Side-chain replacements in a minibinder against a DUF2487 protein

The target is a DUF2487 domain-containing protein from Bacillales.

Target sequence: MKWVSQDIEMFLKEKQYVDTAVLPLLPVSFGDDIKQSVAMTEFISLLSVQLERQFRGRLIMLPGYAYLKSAGEESLLSGLSEWEAELKAQGFKHIFLLTSDSMWKSLEDRLEGGLIWLPSLPLEHMDENYRNSILDDQVKQLLNLFVQKWQNGE

Starting binder sequence: MSLRELERELRRVKRQAARVDRQIDRLQEKMERDGASPADIRELLALSAQFLRNWKRIRDLKRQIRAAKAAQ

Modelled complex:
């Protein structure tokens, strides 16, 4: 399910069956890493669309946590903790944090949600068919991860 | 496997994962500077798959270590 008006009516009716929330983590930087932050946000945004398409009945794909890289780790952790606390209070059994930002990888032990880290791919240099094929392959790898977590009650 | 063997394996895989991370960083920097060739894209996809396998292995090892500690 997506965070759109059409899907939210079904979510409210089927809330007990939508047990998984996915929060994309979307970096914004105006520093020397501006191009990297754009590539990460673009890759995660497109990957999120494909991932939701694969699992639309069991998960809700949230709009994403857009953050300023310049804010610093403790401030960003505090903001993400508020998201995690709300999603937990809403009764989601599984909370996944989808990112290409390696900062979160180093902080994984301080997160409540399941961190899913993938290196960003240079989608701007690919034609649409090649890009979609690559994204589909990435979703297939994530499929095995999610199925394992759902079967193990994680 | 013993707890000590699990911890040794975890350190080994973390070292391998760090090496893959550096290869990804260097390749992405090269592609940004010089443009991405089809060969560069294939290499990055291969490194990404290797990273994902290592990351899954690390999480599995951490889980086994926690279980082994809890059984003591």
């Amino acid at each position: 399910m997506k965070w759109v008006s059409q899907d939210i009516e079904m979510f409210l009716k089927e809330k007990q069956y939508v047990d998984t929330a996915v929060l994309p983590l979307l970096p914004v930087s105006f520093g020397d890493d501006i191009k990297q932050s754009v590539a990460m946000t673009e890759f995660i945004s497109l990957l999120s669309v494909q991932l939701e398409r694969q699992f639309r009945g069991r998960l809700i794909m949230l709009p994403g946590y857009a953050y300023l890289k310049s804010a610093g780790e403790e401030s960003l952790l505090s903001g993400l903790s508020e998201w995690e606390a709300e999603l937990k209070a809403q009764g989601f059994k599984h909370i996944f944090l989808l990112t290409s930002d390696s900062m979160w990888k180093s902080l994984e032990d301080r997160l409540e949600g399941g961190l899913i880290w993938l290196p960003s791919l240079p989608l701007e240099h690919m034609d649409e068919n090649y890009r979609n094929s690559i994204l589909d392959d990435q979703v297939k790898q994530l499929l095995n991860l999610f199925v394992q977590k759902w079967q193990n009650g994680e | 496997m013993s707890l000590r063997e699990l911890e040794r394996e975890l350190r080994r895989v973390k070292r391998q994962a760090a090496r893959v991370d550096r290869q990804i960083d260097r390749l992405q920097e090269k592609m940004e500077r010089d443009g991405a060739s089809p060969a560069d894209i294939r290499e990055l996809l291969a490194l990404s798959a290797q990273f994902l396998r290592n990351w899954k292995r690390i999480r599995d090892l951490k889980r086994q270590i926690r279980a082994a500690k809890a059984a003591q």

Every structure and binding effect described here comes from computation, with nothing measured.

The first step changes the binder's lysine 56 to arginine, in helix 2, and the design scores about level with the start. Lys56 only grazes target Asn144 and Leu145, whereas arginine rests against Leu145. The closer contact brings no evident benefit, so the start remains the running best.

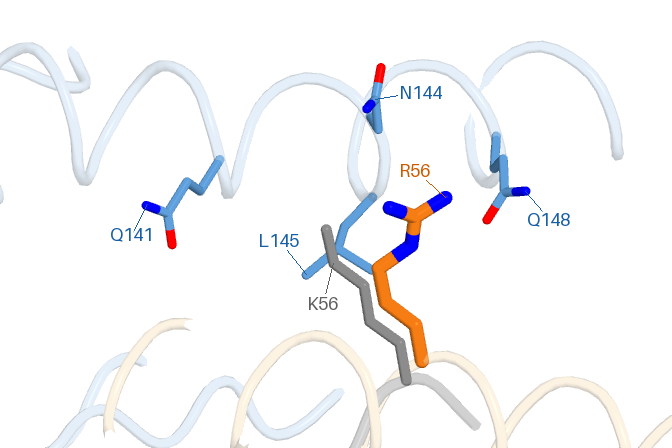
Lysine 56 to arginine near target Asn144 and Leu145, with the old side chain gray, the new one orange and target residues blue. Only one of the repeated predictions is pictured each time, with dashes for its possible hydrogen bonds; only those that persist from model to model count as bonds in the text.

Changing alanine 49 to leucine, also in helix 2, is predicted to be tolerated, without gain. The larger side chain lies against target Gln141, which alanine hardly reaches, while binder Leu52 trades Gln141 for target Leu145. Contact may mostly be redistributed, and Ala49 stays.

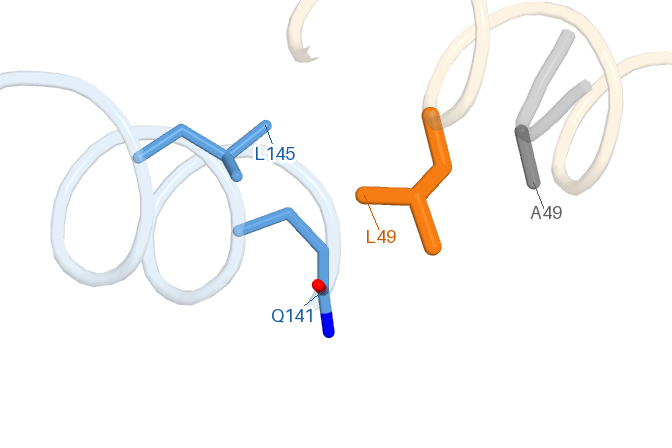
Alanine 49 to leucine, beside target Gln141 and Leu145.

The next step pairs glutamine 28 to serine with glutamate 32 to lysine in helix 1, and the modelled interaction gets weaker. Gln28 hydrogen-bonds to target Ser120, including its backbone, and Glu32 brushes target Lys35. Serine may be too short, or the new lysine may repel Lys35, but the variant cannot be placed reliably on the target, so both ideas are conjecture. Neither replacement is kept.

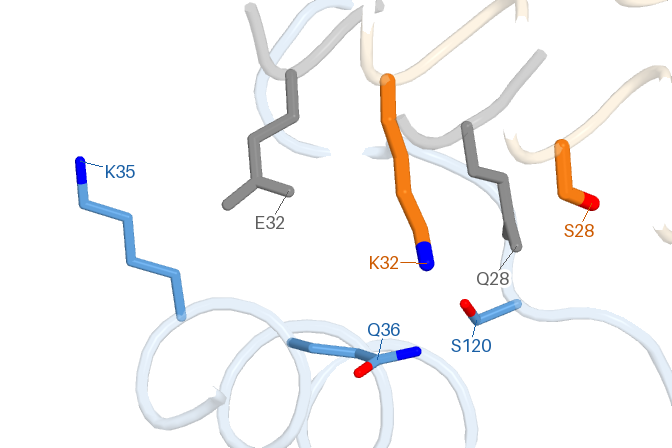
Glutamine 28 to serine and glutamate 32 to lysine, with target Lys35, Gln36 and Ser120.

With arginine 59 to tryptophan, in helix 2, the design scores far above the running best. Arginine holds its positive charge close to target Lys149. Tryptophan instead settles against target Phe96, Gly114, Ile116, Leu145 and Lys149, probably both relieving repulsion and covering a largely nonpolar patch with its broad ring. This design becomes the running best.

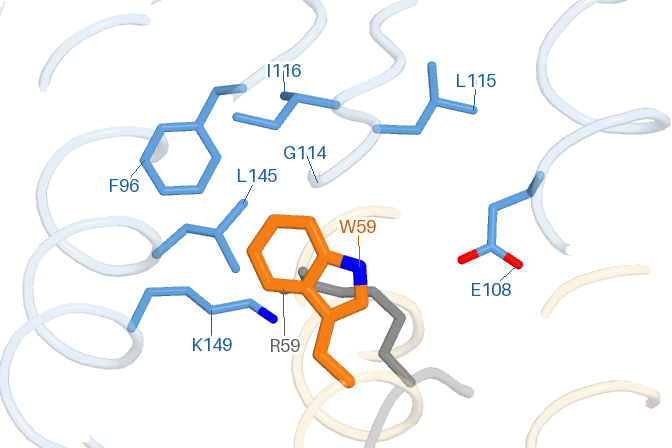
Arginine 59 to tryptophan, among target Phe96, Gly114, Ile116, Leu145 and Lys149.

Changing glutamate 32 to serine leaves the modelled interaction essentially unchanged. Here glutamate only skims target Gln36, and serine finds no lasting partner, so there seems little to lose. Glu32 is retained.

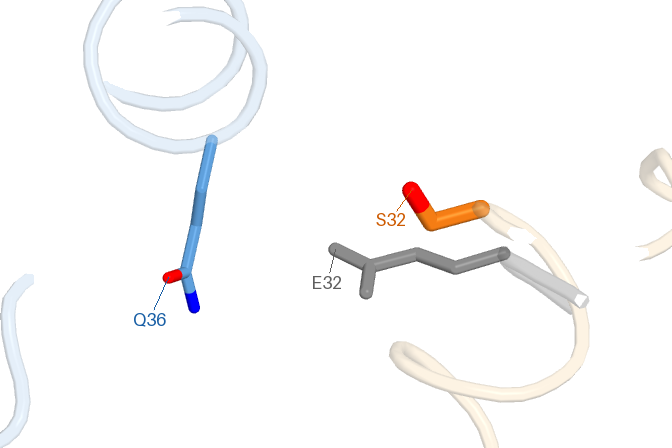
Glutamate 32 to serine, near target Gln36.

Tryptophan 59 to glutamate is predicted to be damaging. The contacts with target Phe96, Gly114 and Ile116 disappear, and glutamate scarcely reaches Leu145, Gln148 and Lys149. A charge opposite to that of Lys149 apparently cannot make up for the ring's nonpolar surface, and Trp59 stays.

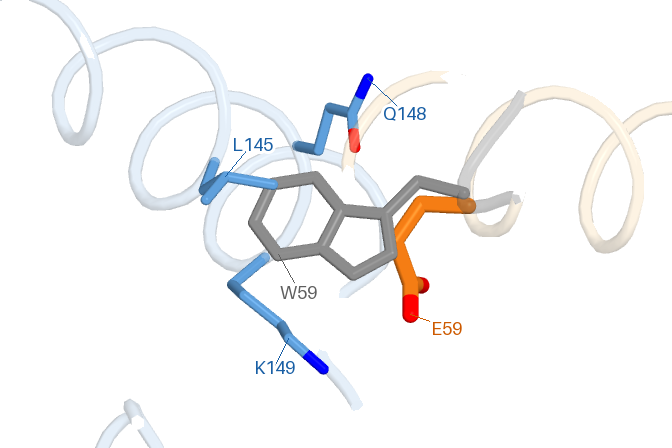
Tryptophan 59 to glutamate near target Leu145, Gln148 and Lys149, with the old binder laid onto the new pose.

Combining lysine 56 to arginine with lysine 62 to aspartate, both in helix 2, makes the modelled interaction much weaker. Arg56 keeps target Leu145 and exchanges Gln148 for Asn144. Asp62 loses the salt bridges that lysine makes with target Glu108 and Asp109, and forms no stable contact. Since Arg56 alone is tolerated in the first step, reversing the charge beside this acidic pair is the likelier cause, though it is not tested separately. Both replacements are dropped.

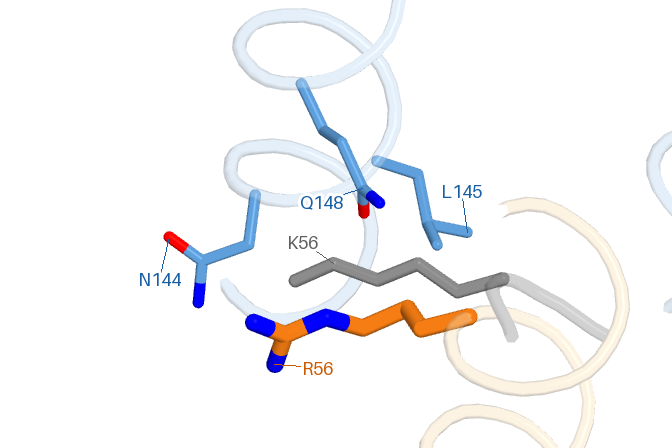
Lysine 56 to arginine, with target Asn144, Leu145 and Gln148.

Tryptophan 55 to lysine, in helix 2, is predicted to be advantageous. Tryptophan lies against target Glu108 and Leu115 and hydrogen-bonds to the Leu115 backbone. Lysine preserves that bond and forms a salt bridge with Glu108, suggesting that a flexible, positive side chain suits this acidic spot better than a ring. Although binder Lys62 gives up its own bridge to Glu108, the design becomes the running best.

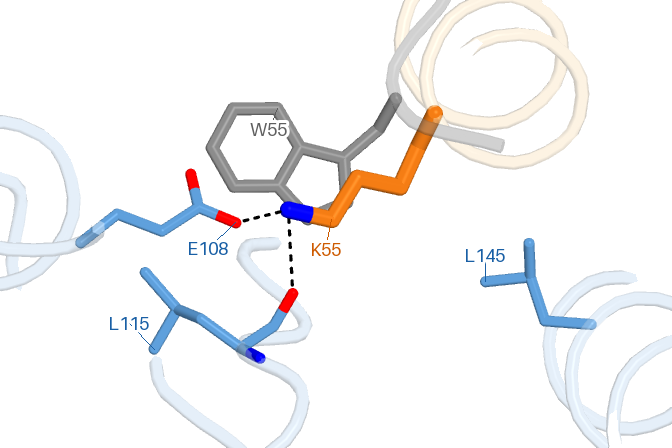
Tryptophan 55 to lysine, beside target Glu108, Leu115 and Leu145.

On this background, lysine 56 to arginine scores on a par with the running best. Arginine adds contact with target Asn144 and Leu145, while both versions touch target Gln148 and hydrogen-bond to it through their own backbone. The extra contact makes no clear difference, and Lys56 remains.

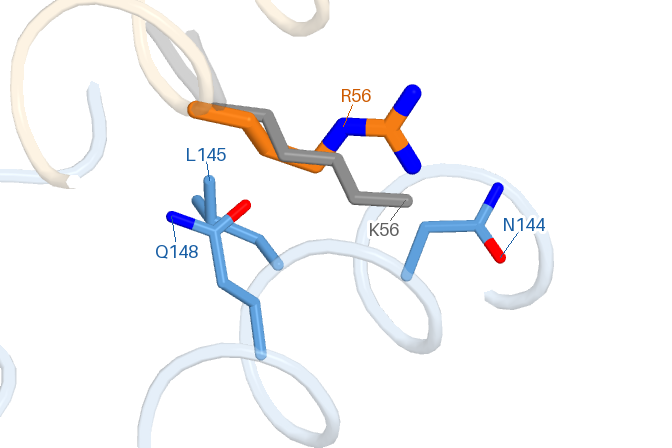
Lysine 56 to arginine, alongside target Asn144, Leu145 and Gln148.

When aspartate 21 to tryptophan in helix 1 accompanies phenylalanine 51 to valine in helix 2, the modelled interaction gets stronger. Position 21 exchanges a salt bridge with target Lys105 for packing against both Lys105 and Trp117. Val51 touches target Trp117, as phenylalanine does. The smaller residue may leave room for the new ring, but neither replacement can be credited alone. Both enter the running best.

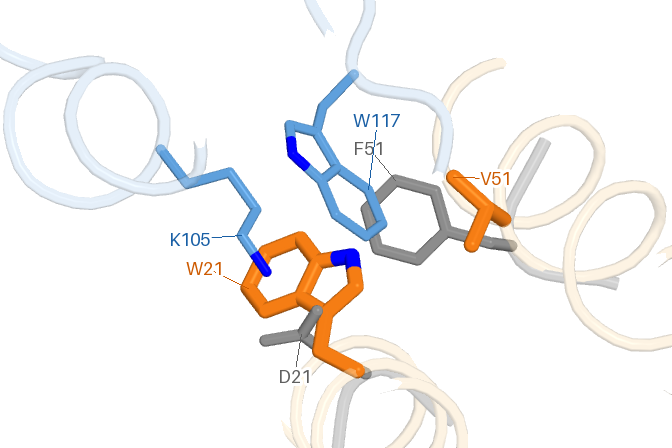
Aspartate 21 to tryptophan and phenylalanine 51 to valine, around target Lys105 and Trp117.

Tryptophan 59 to isoleucine scores below the running best. Isoleucine meets Leu145, Gln148 and Lys149 on the target's helix but misses Phe96, Gly114 and Ile116 on its strands. Being hydrophobic seems insufficient without the reach to span both surfaces, so tryptophan is kept.

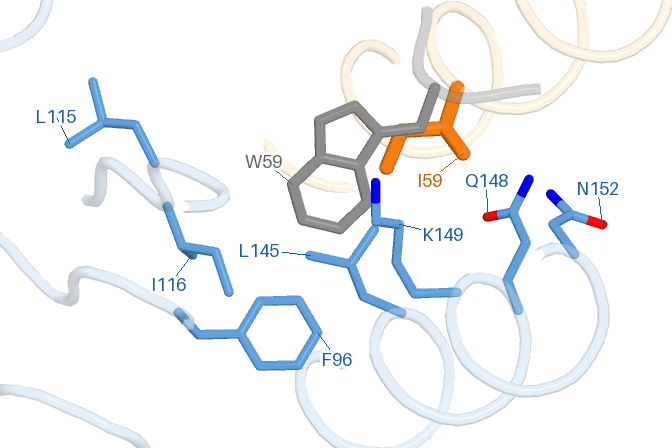
Tryptophan 59 to isoleucine, with target Phe96, Ile116, Leu145, Gln148 and Lys149.

Together, isoleucine 24 to valine and glutamate 32 to isoleucine, in helix 1, are predicted to be damaging. Valine still touches target Trp117 and Pro119, though with one carbon fewer. In the running best Glu32 now hydrogen-bonds to target Gln36, which isoleucine can only lean against. Looser packing or the missing bond could be responsible, and the pair is set aside.

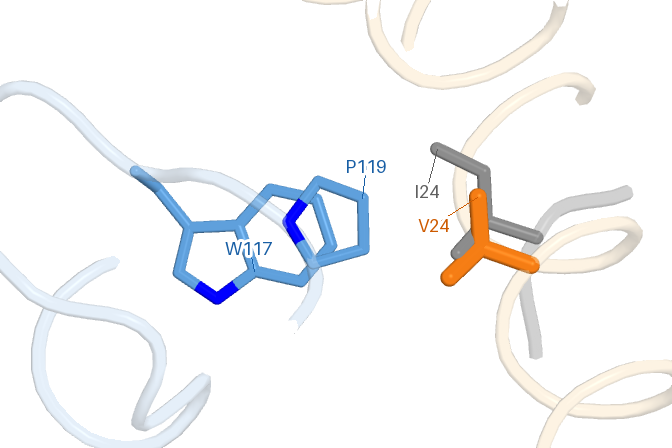
Isoleucine 24 to valine, next to target Trp117 and Pro119.

The modelled interaction also gets weaker with glutamate 32 to proline plus leucine 52 to glutamine. Proline loses the bond to target Gln36 and may distort helix 1. In helix 2, Gln52 keeps target Gln141 and hydrogen-bonds to the backbone of target Trp117, but lacks leucine's nonpolar contacts with Leu118 and Leu142. Either cost might outweigh the gains, which include a salt bridge from binder Arg33 to target Glu124. The running best stands.

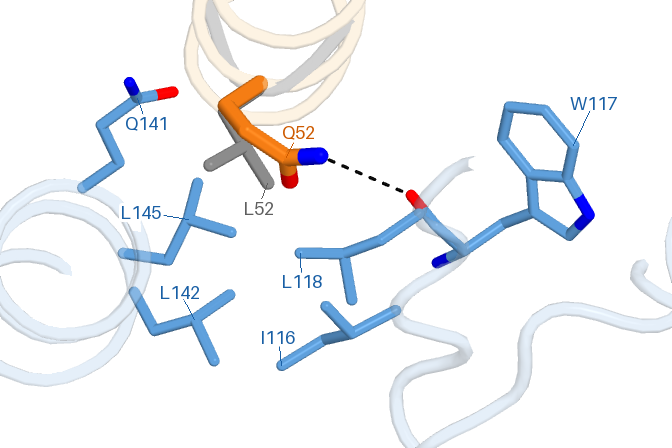
Leucine 52 to glutamine, among target Trp117, Leu118, Gln141 and Leu142.

A step joining tryptophan 21 to glutamine with tryptophan 59 to isoleucine scores below the running best and is discarded. Gln21 still touches target Trp117 and hydrogen-bonds to Lys105 in place of packing against it, while Ile59 again misses the target's strands. Because Ile59 alone already weakens the prediction, the effect of Gln21 is unresolved.

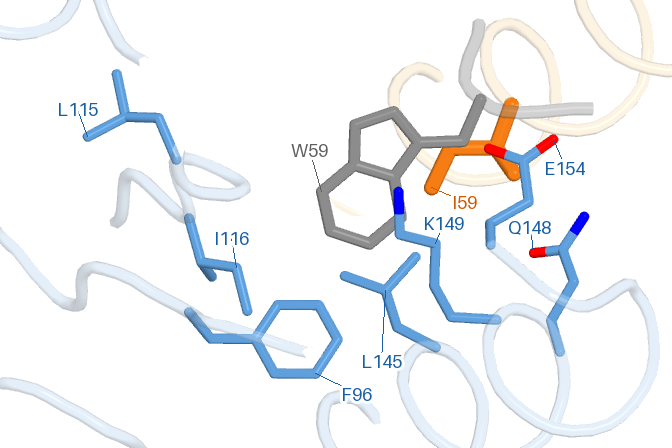
Tryptophan 59 to isoleucine, near target Phe96, Ile116, Leu145 and Lys149.

Lysine 56 to arginine, now with Trp21 and Val51 present, is predicted to be neutral. Arginine trades packing against target Gln148 for a further hydrogen bond to it, and also reaches Asn144. The two long, positive side chains appear interchangeable here, and lysine stays.

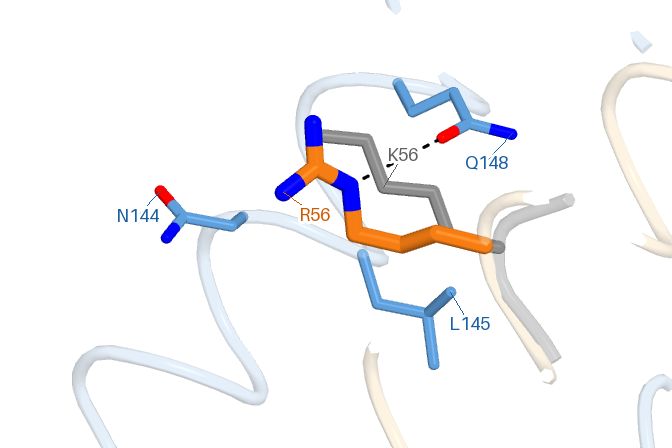
Lysine 56 to arginine, facing target Asn144, Leu145 and Gln148.

Isoleucine 41 to lysine with leucine 45 to aspartate, early in helix 2, weakens the modelled interaction. Lys41 retains target Pro122 and Met126 and adds Tyr130. Asp45 keeps target Ile134 but loses Leu121 and sits near the negative Asp137. Placing charges on a nonpolar surface, along with that repulsion, plausibly explains the result, although the two replacements cannot be separated. Neither is adopted.

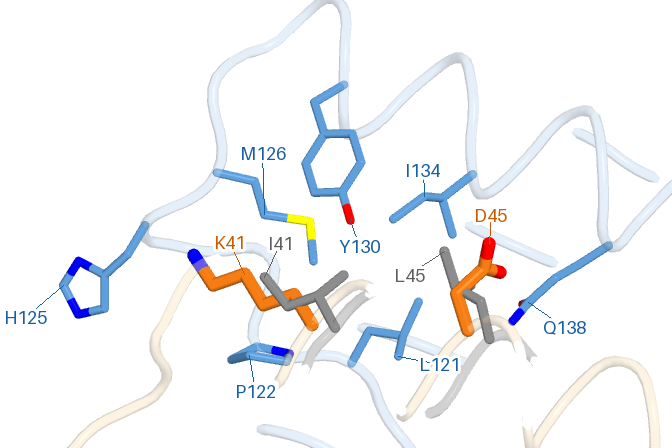
Isoleucine 41 to lysine and leucine 45 to aspartate, with target Leu121, Pro122, Met126, Tyr130 and Ile134.

The best design overall carries arginine 59 to tryptophan, tryptophan 55 to lysine, aspartate 21 to tryptophan and phenylalanine 51 to valine. It scores far above the start, and its interface is predicted with confidence.

Final binder sequence: MSLRELERELRRVKRQAARVWRQIDRLQEKMERDGASPADIRELLALSAQVLRNKKRIWDLKRQIRAAKAAQ

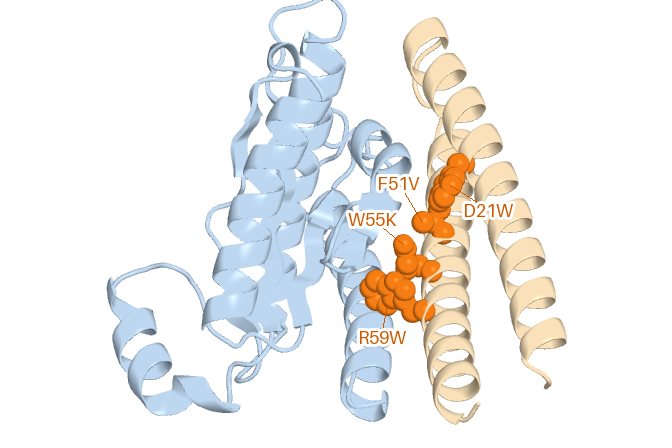
The whole final complex, with the target pale blue, the binder pale orange and side chains that differ from the start as orange spheres.

Against this target, the predictions most clearly favor a large aromatic side chain at binder position 59, reaching from target Phe96 and Ile116 to Leu145 and Lys149. They favor lysine at 55, facing target Glu108, and probably a positive charge at 62. Around target Trp117, they prefer binder Trp21 and Val51 as a pair.

Less direct evidence, from paired replacements, supports keeping binder Ile24, Ile41, Leu45 and Leu52 nonpolar along the target's stretch from Trp117 to Pro122, with binder Gln28 hydrogen-bonding to target Ser120. Serine at binder position 32, leucine at 49 and arginine at 56 are tolerated where tried, but add nothing evident. The predictions argue against charged or smaller residues at 59 and, more tentatively, against acidic residues at 45 or 62 and proline in helix 1.